# A minibinder against a polysaccharide deacetylase family protein

A phenylalanine on a loop, just past two prolines, is the most distinctive residue of this site on a polysaccharide deacetylase family protein from Brevibacillus choshinensis. Beside the loop lie helices bearing both hydrophobic and charged side chains.

Target sequence: MNLSYKTDESVLSVEMFEKQMKYLHDNDFHVLSLDELQAFIKGQKKVPPRSVVITFDDGYKSNLIYAYPILQKYGYQATMFVITHMLPTSPQPFNANKLTMVSFAEMQQVRDVFSFQSHTDNMHKKKGAAPYLIAMPEQDVKNDLLRSKQMVHARFFAYPYGMYNSRVVRLLRETGYEMAFTTNRAYARQTLDVYRIPRFSIYRSTTMKAFTEIVTGQYK

Starting binder, 86 residues: MRRRDRDDDEDDERFLRRVRRNVKAFLKVNKLLEEFEKRKKGLKGEEAERLKEELREELRRHFERSGYWSPKQIERWVKLYLSAVE

Folding the sequences together gives this model.
Amino acid sequence: MNLSYKTDESVLSVEMFEKQMKYLHDNDFHVLSLDELQAFIKGQKKVPPRSVVITFDDGYKSNLIYAYPILQKYGYQATMFVITHMLPTSPQPFNANKLTMVSFAEMQQVRDVFSFQSHTDNMHKKKGAAPYLIAMPEQDVKNDLLRSKQMVHARFFAYPYGMYNSRVVRLLRETGYEMAFTTNRAYARQTLDVYRIPRFSIYRSTTMKAFTEIVTGQYK
Amino acid sequence: MRRRDRDDDEDDERFLRRVRRNVKAFLKVNKLLEEFEKRKKGLKGEEAERLKEELREELRRHFERSGYWSPKQIERWVKLYLSAVE
Repeated sequence: MNLSYKTDESVLSVEMFEKQMKYLHDNDFHVLSLDELQAFIKGQKKVPPRSVVITFDDGYKSNLIYAYPILQKYGYQATMFVITHMLPTSPQPFNANKLTMVSFAEMQQVRDVFSFQSHTDNMHKKKGAAPYLIAMPEQDVKNDLLRSKQMVHARFFAYPYGMYNSRVVRLLRETGYEMAFTTNRAYARQTLDVYRIPRFSIYRSTTMKAFTEIVTGQYK
Repeated sequence: MRRRDRDDDEDDERFLRRVRRNVKAFLKVNKLLEEFEKRKKGLKGEEAERLKEELREELRRHFERSGYWSPKQIERWVKLYLSAVE
């Protein structure tokens, strides 16, 4: 089970996130790393029942401030897919009502919980209706993927807007990315295409009922 | 069953208060850095260094009050924020 927390303008409710993590803990859920997920999908490892992966997109500092303490309390790991061009080198002032990015310097403070992976370098953008990954020249996309990979030593990727095509998948493979995540709402299985890994989005508005249905496989 | 639930709820609420204090610490850091930038205008030498030492101690104090970070983590945060205004 792969969760994608959407925190762009709505700051994650600390109380709701705590309730969600407490539910996972009290019901014996196992929180997996992306390495463990990779091994499961490839058939190299079995995972216990009630296994989840926790992910965040974009690289917002609110995830560091609000989610990190709660994840640390329960001994859980999570992955943050970051837009590397948008990340400053040094800490930026945090404002609860504005989208502030995590800095590269701050990553070291939270590595016991967060792994950082790629959400492009500078291609989380659209030209009209078309995402840059799909619309921009192939060499520009390849260079962006390589730059992002170098900036955070990424092995894993999340598609901006959940949008991709066969060219983008090929370029991810050629640049050495090992898994890529979509926004299609489905459960991960063994032998799934590792470049089309589904995720359930969790919003500020997601109720505890919906959350529990998602993580127990009962969501429709 | 009820007594266990009440004890768990009390521990969770105490933890959430600590998380909220940590949020306040980060918001207060922003205010401290803004005041430092204003006050350092036109200061040089020993006076500028004294102001920087005041900032270091204020940063340390606010992270300590949060009750969340270890002493080692606090020194790392303080160092990071001091570097951001140099």

Every structure here, and every verdict on whether an edit helps, hurts or leaves binding alone, comes from computation rather than measurement. All edits are to the binder, and each variant is made from and compared with the best design so far.

## The N-terminal loop and helices 1 and 3

Problem. What follows from F to Y at position 15, L to H at 27, R to A at 76 and A to T at 84?

Solution. The variant is predicted to destabilize the complex and is set aside. Originally F15 rests on the target's P69, I70 and K73, L27 on its F94 and R76 on its Q109, while A84 grazes its S90 and P91. The new contacts cannot be modelled reliably. Adding polar groups to hydrophobic contacts may be costly, but no edit can be singled out.

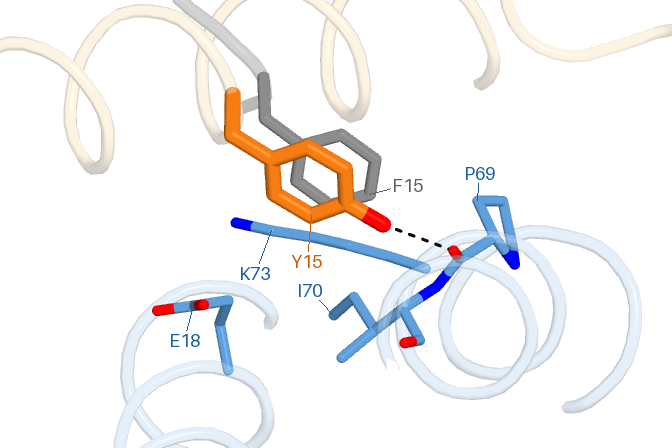
F to Y at position 15, with the old side chain gray, the new one orange and target E18, P69, I70 and K73 blue. In every panel, a dashed line is a polar contact in that particular model; some don't hold up in repeat predictions, and the text doesn't count them.

Problem. How does the binder respond to R to P at position 3 and E to A at 34?

Solution. Predicted stability is about the same, so the starting design stays. Neither position, one in the N-terminal loop and one in helix 1, touches the target consistently before or after.

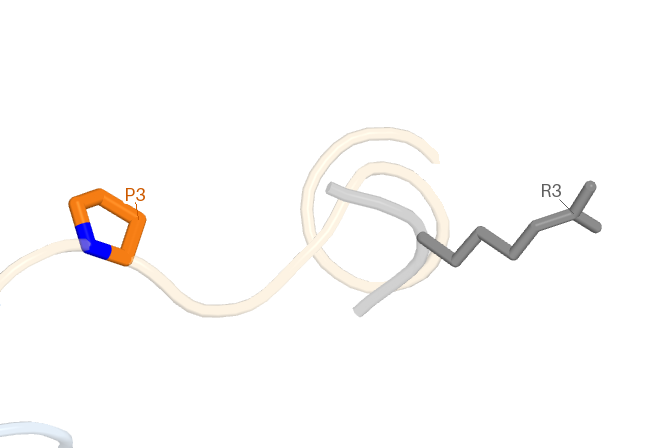
R to P at position 3, with the old binder laid onto the new pose and no target residue near enough to draw.

Problem. What does M to R at position 1 do?

Solution. It is predicted to leave the complex about as stable, and is not kept. Neither side chain finds a lasting partner from the chain's tip.

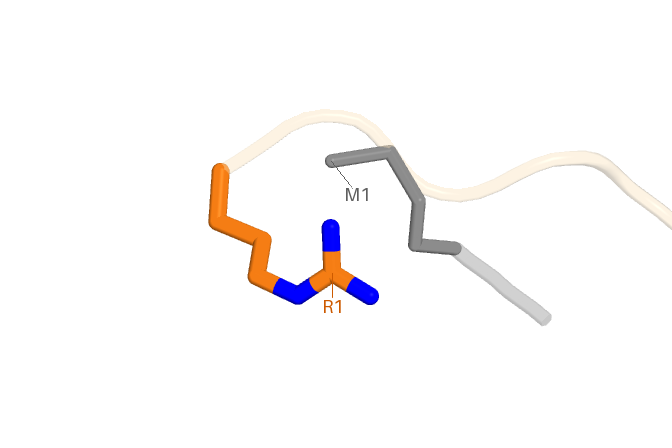
M to R at position 1, with the old binder laid onto the new pose and no target residue nearby.

Problem. What comes of R to P at position 3, K to E at 24, E to Q at 37 and R to N at 76?

Solution. Together they are predicted to stabilize the complex, and all four are carried forward. Positions 3, 24 and 37 make no persistent contact in either design. In helix 3, R76 lies against the target's Q109, which the shorter asparagine only brushes. These contacts do not explain the gain.

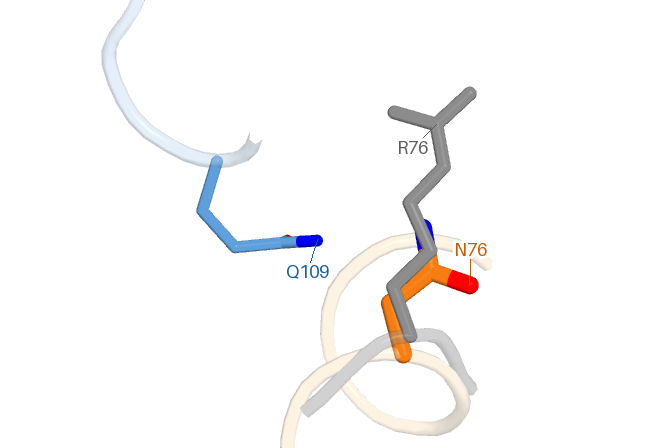
R to N at position 76, beside target Q109.

## The binder's loops and helical faces

Problem. What is the effect of P to R at position 3, D to E at 8, Y to A at 68 and L to V at 80?

Solution. The complex is predicted to be about equally stable, and none is kept. Position 3 stays clear of the target, while E8 comes near the like-charged target D26. Alanine at loop position 68 retains contact with target P69 but gives up the packing on target Y68 and the hydrogen bond to target Q72. V80, like leucine, meets the target's P91, A105 and Q109. Elsewhere, the binder's F15, L16 and V19 pick up target E18, E15 and P69, respectively, so gains may offset losses.

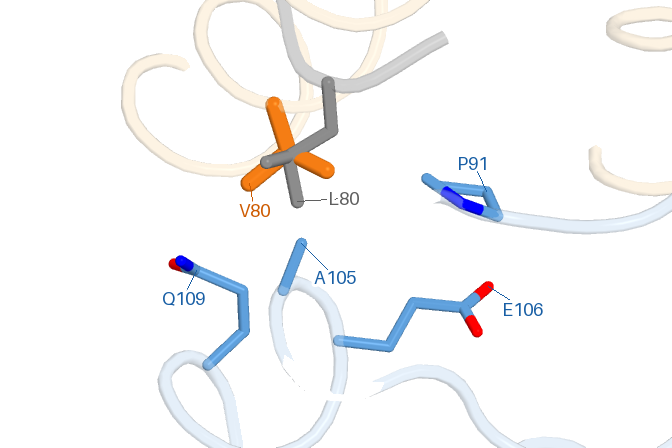
L to V at position 80, among target P91, A105, E106 and Q109.

Problem. How do D to W at position 8 and D to F at 12 fare?

Solution. This pair is predicted to destabilize the complex and is dropped. D8 has no regular partner, but D12, although near the target's acidic E18, forms salt bridges with its K22 and K73. Phenylalanine cannot make these, a plausible cost, though the tryptophan may also matter and the variant's pose is uncertain.

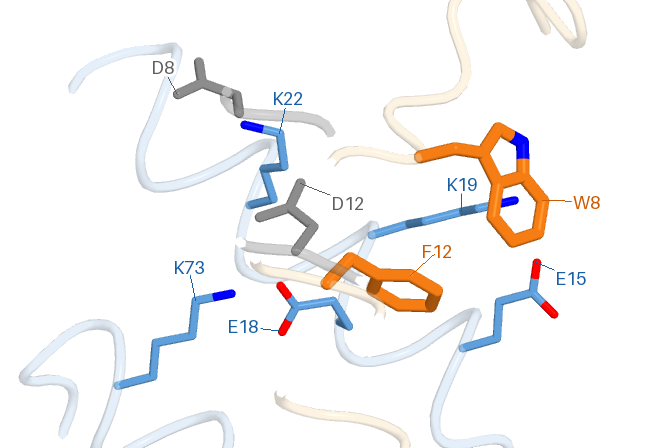
D to W at position 8 and D to F at 12, with target E15, E18, K19, K22 and K73.

Problem. What happens with V to I at position 23 and L to V at 80?

Solution. The edits are predicted to stabilize the complex, and both join the best design so far. In helix 1, I23 covers the target's I65 and Y66 as valine does, perhaps more fully with its extra carbon. V80 keeps leucine's partners, and the neighbouring binder Y81 gains a hydrogen bond to target E106. V80 also appears in a neutral variant above, so its own contribution is unresolved.

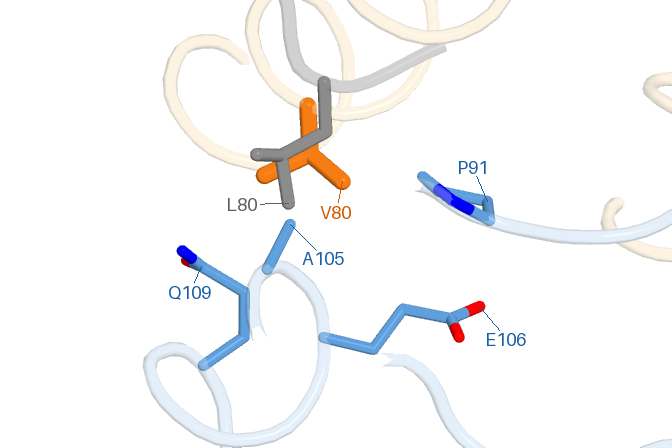
L to V at position 80, facing target P91, A105, E106 and Q109.

Problem. What results from D to E at position 12, I to L at 23, L to M at 27 and N to S at 76?

Solution. Conservative as they are, these edits are predicted to destabilize the complex, and none stays. E12 loses aspartate's salt bridges to target K22 and K73 and lies against the like-charged target E18. L23 still meets the target's I65 and Y66, M27 still meets its F94, and S76 only skims its Q109. The poorer charge pairing is the most visible suspect, though it is not tested alone.

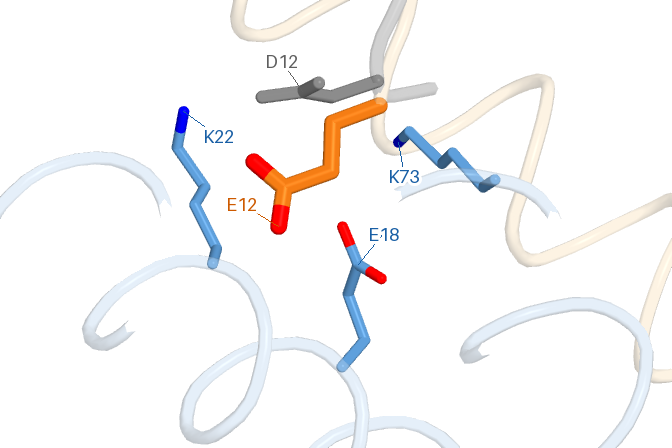
D to E at position 12, near target E18, K22 and K73.

## Around the target's K73 and P91

Problem. What does F to L at position 15 do?

Solution. This single edit is predicted to stabilize the complex and is retained. Phenylalanine spans the target's P69, I70 and K73, whereas leucine reaches only K73. Binder D12 loses its bridge to K73 but also escapes target E18. Along helix 1, N30 trades packing on target P93 for a hydrogen bond to target K61, and L33 settles on target P91 and P93. The smaller side chain may let the helix seat better, repaying the local loss.

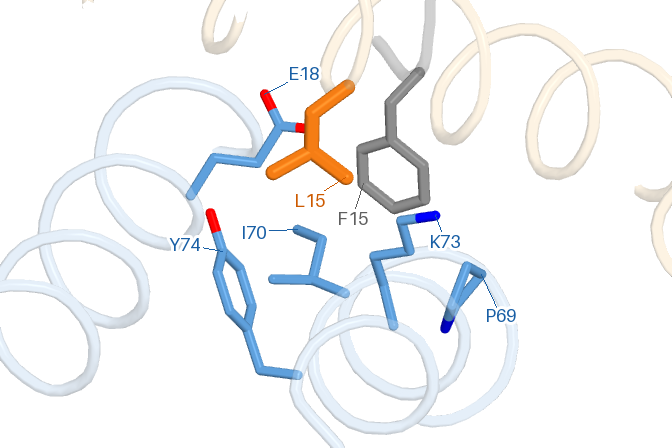
F to L at position 15, with target E18, P69, I70, K73 and Y74.

Problem. And A to K at position 84?

Solution. Lysine is predicted to destabilize the complex severely, so alanine stays. A84, near the end of helix 3, sits against target P91; with lysine, no dependable pose emerges. A long, charged side chain probably lacks room here, and may be repelled by target K61. A need for small size would also fit the earlier variant carrying threonine.

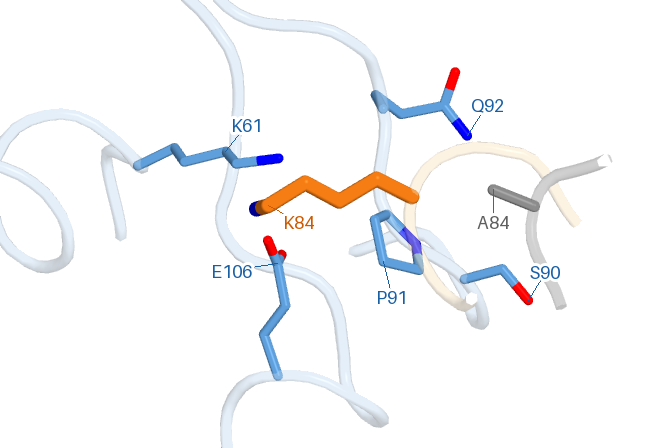
A to K at position 84, with the variant laid onto the earlier pose beside target K61, S90, P91, Q92 and E106.

Problem. What follows from R to P at position 4 and L to D at 16?

Solution. The variant is predicted to stabilize the complex and becomes the best design so far. Position 4 stays out of steady contact. L16 lies on target E18, whereas D16 packs against target K73 and forms a salt bridge with it. Binder L15 moves from K73 to target V14 and E18, and binder D12 loses its bridge to target K22. The new charge pair is a likely benefit, though proline may contribute.

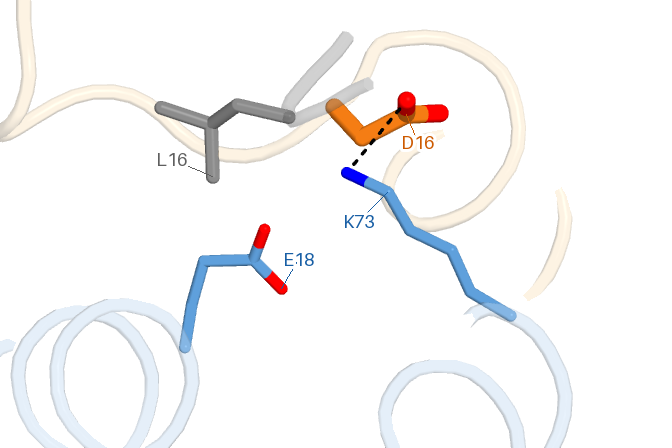
L to D at position 16, with target E18 and K73.

Problem. How do V to I at position 19 and V to M at 80 affect the complex?

Solution. They are predicted to destabilize it sharply and are discarded. In helix 1, I19 keeps the target's I70 and K73 but loses its P69. M80 keeps the target's P91, A105 and Q109 but loses its E106. The binder shifts, undoing the packing of D16 on target K73 and of L33 on target P91 and P93. Extra bulk at either position may push it out of register.

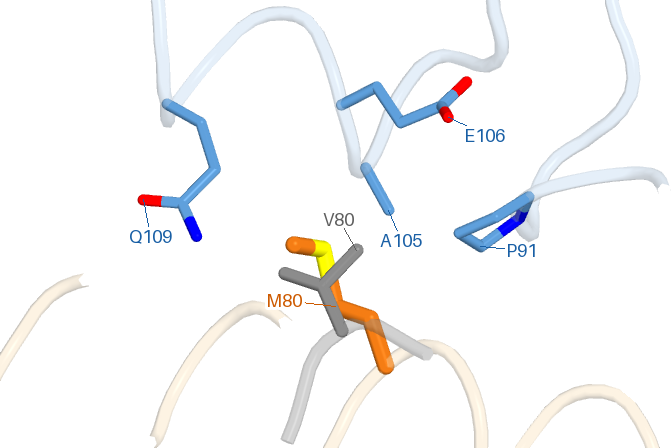
V to M at position 80, among target P91, A105, E106 and Q109.

## The N-terminus and the length of helix 1

Problem. In this background, what does M to R at position 1 do?

Solution. Again the predicted stability hardly moves, and methionine remains. Neither residue holds on to the target.

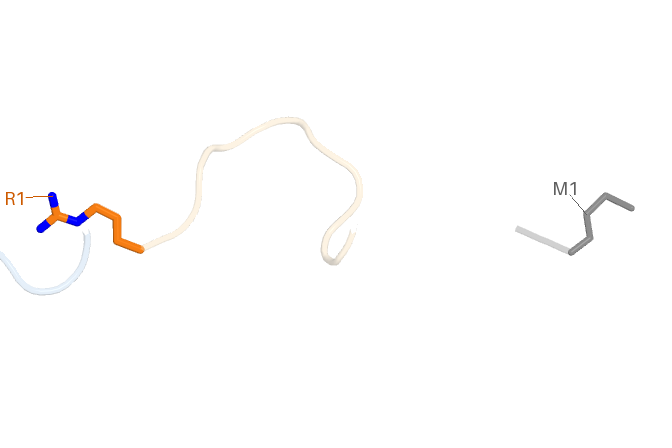
M to R at position 1, with the old binder laid onto the new pose and no target residue within drawing range.

Problem. What comes of I to Y at position 23, N to F at 30, E to T at 34 and S to N at 83?

Solution. A large destabilization of the complex is predicted, and the variant is dropped. Beforehand, I23 covers target I65 and Y66, E34 touches target P93, and S83 hydrogen-bonds to target S90. N30 lies against target F94, hydrogen-bonding to its backbone and to target K61. The variant cannot be placed with confidence. The rings may crowd the interface, and phenylalanine cannot replace asparagine's hydrogen bonds.

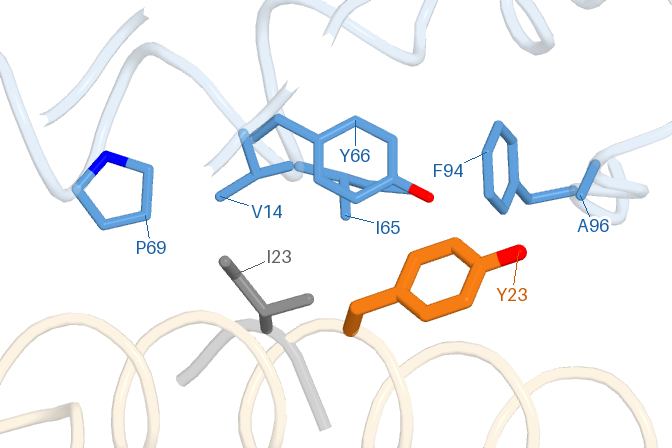
I to Y at position 23, with target V14, I65, Y66, P69, F94 and A96.

Problem. What about I to M at position 23 with N to L at 30?

Solution. These are predicted to destabilize the complex greatly, leaving the best design so far unchanged. No trustworthy pose shows whether methionine still covers target I65 and Y66. Leucine resembles asparagine in size but cannot hydrogen-bond to target K61 or the F94 backbone. That suggests polarity matters at 30, although both variants altering it also alter position 23.

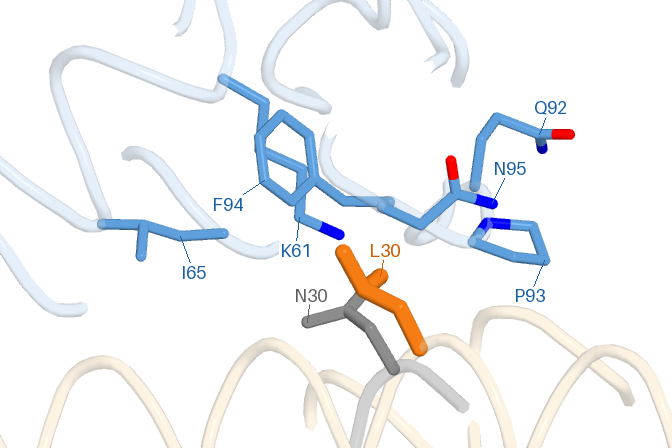
N to L at position 30, with the variant laid onto the earlier pose beside target K61, I65, Q92, P93, F94 and N95.

Problem. What is the result of E to P at position 13, R to E at 18, N to I at 22 and Q to A at 37?

Solution. The set is predicted to destabilize the complex and is not adopted. Proline gives up E13's salt bridge to target K19 and merely grazes target E15. Position 18 loses a faint touch on target Q72, and position 37 leaves target P93. I22 packs more firmly on target P69, and binder L27 gains target I65. However, binder N30 loses its bond to the target's F94 backbone, and binder Y68 and W69 come off target P69 and Y68, respectively. The added hydrophobic contacts apparently do not cover these losses.

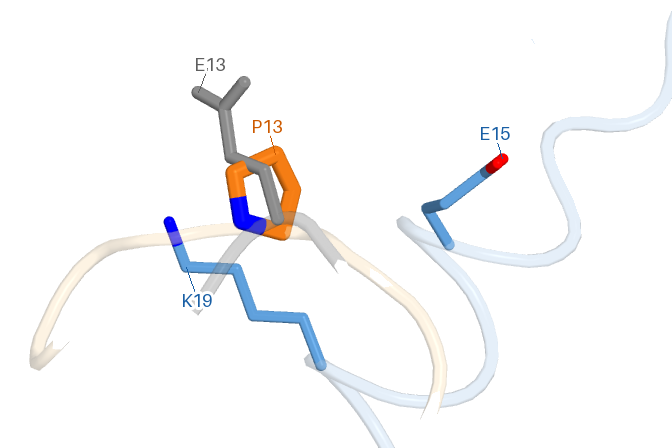
E to P at position 13, near target E15 and K19.

## The whole interface

The best design overall carries P3, P4, L15, D16, I23, E24, Q37, N76 and V80. It is predicted to form a far more stable complex than the start, with a confidently modelled interface.

Final binder: MRPPDRDDDEDDERLDRRVRRNIEAFLKVNKLLEEFQKRKKGLKGEEAERLKEELREELRRHFERSGYWSPKQIENWVKVYLSAVE

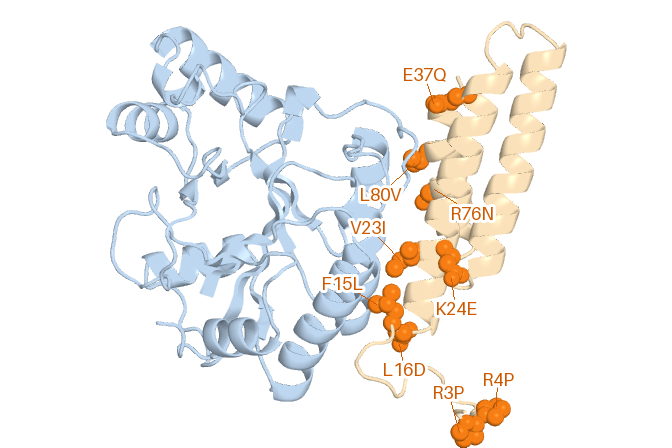
The final complex, with the target pale blue, the binder pale orange and side chains that differ from the start as orange spheres.

The predictions favor moderately sized hydrophobic residues along the target's helices: binder L15 against V14, E15 and E18, V19 against P69, I70 and K73, and I23 with F26 over the I65 and Y66 patch. Acidic binder residues at 13 and 16 suit target K19 and K73. On the target's proline-rich loop, the models favor L27 against F94, L33 across the prolines, and a polar N30 bonding to K61 and the F94 backbone.

Helix 3 supplies compact V80 and A84 at target P91, while its S83 bonds to target S90. Aromatics complete the modelled interface: binder Y68 and W69 around target Y68, W77 against target L64 and its neighbours, and Y81 bonding to target K61 and E106.

The predictions argue against a long, charged residue at 84 and, less certainly because those edits come in groups, against more bulk at 19 or 80, replacing I23 or N30, or pressing an acid against target E18.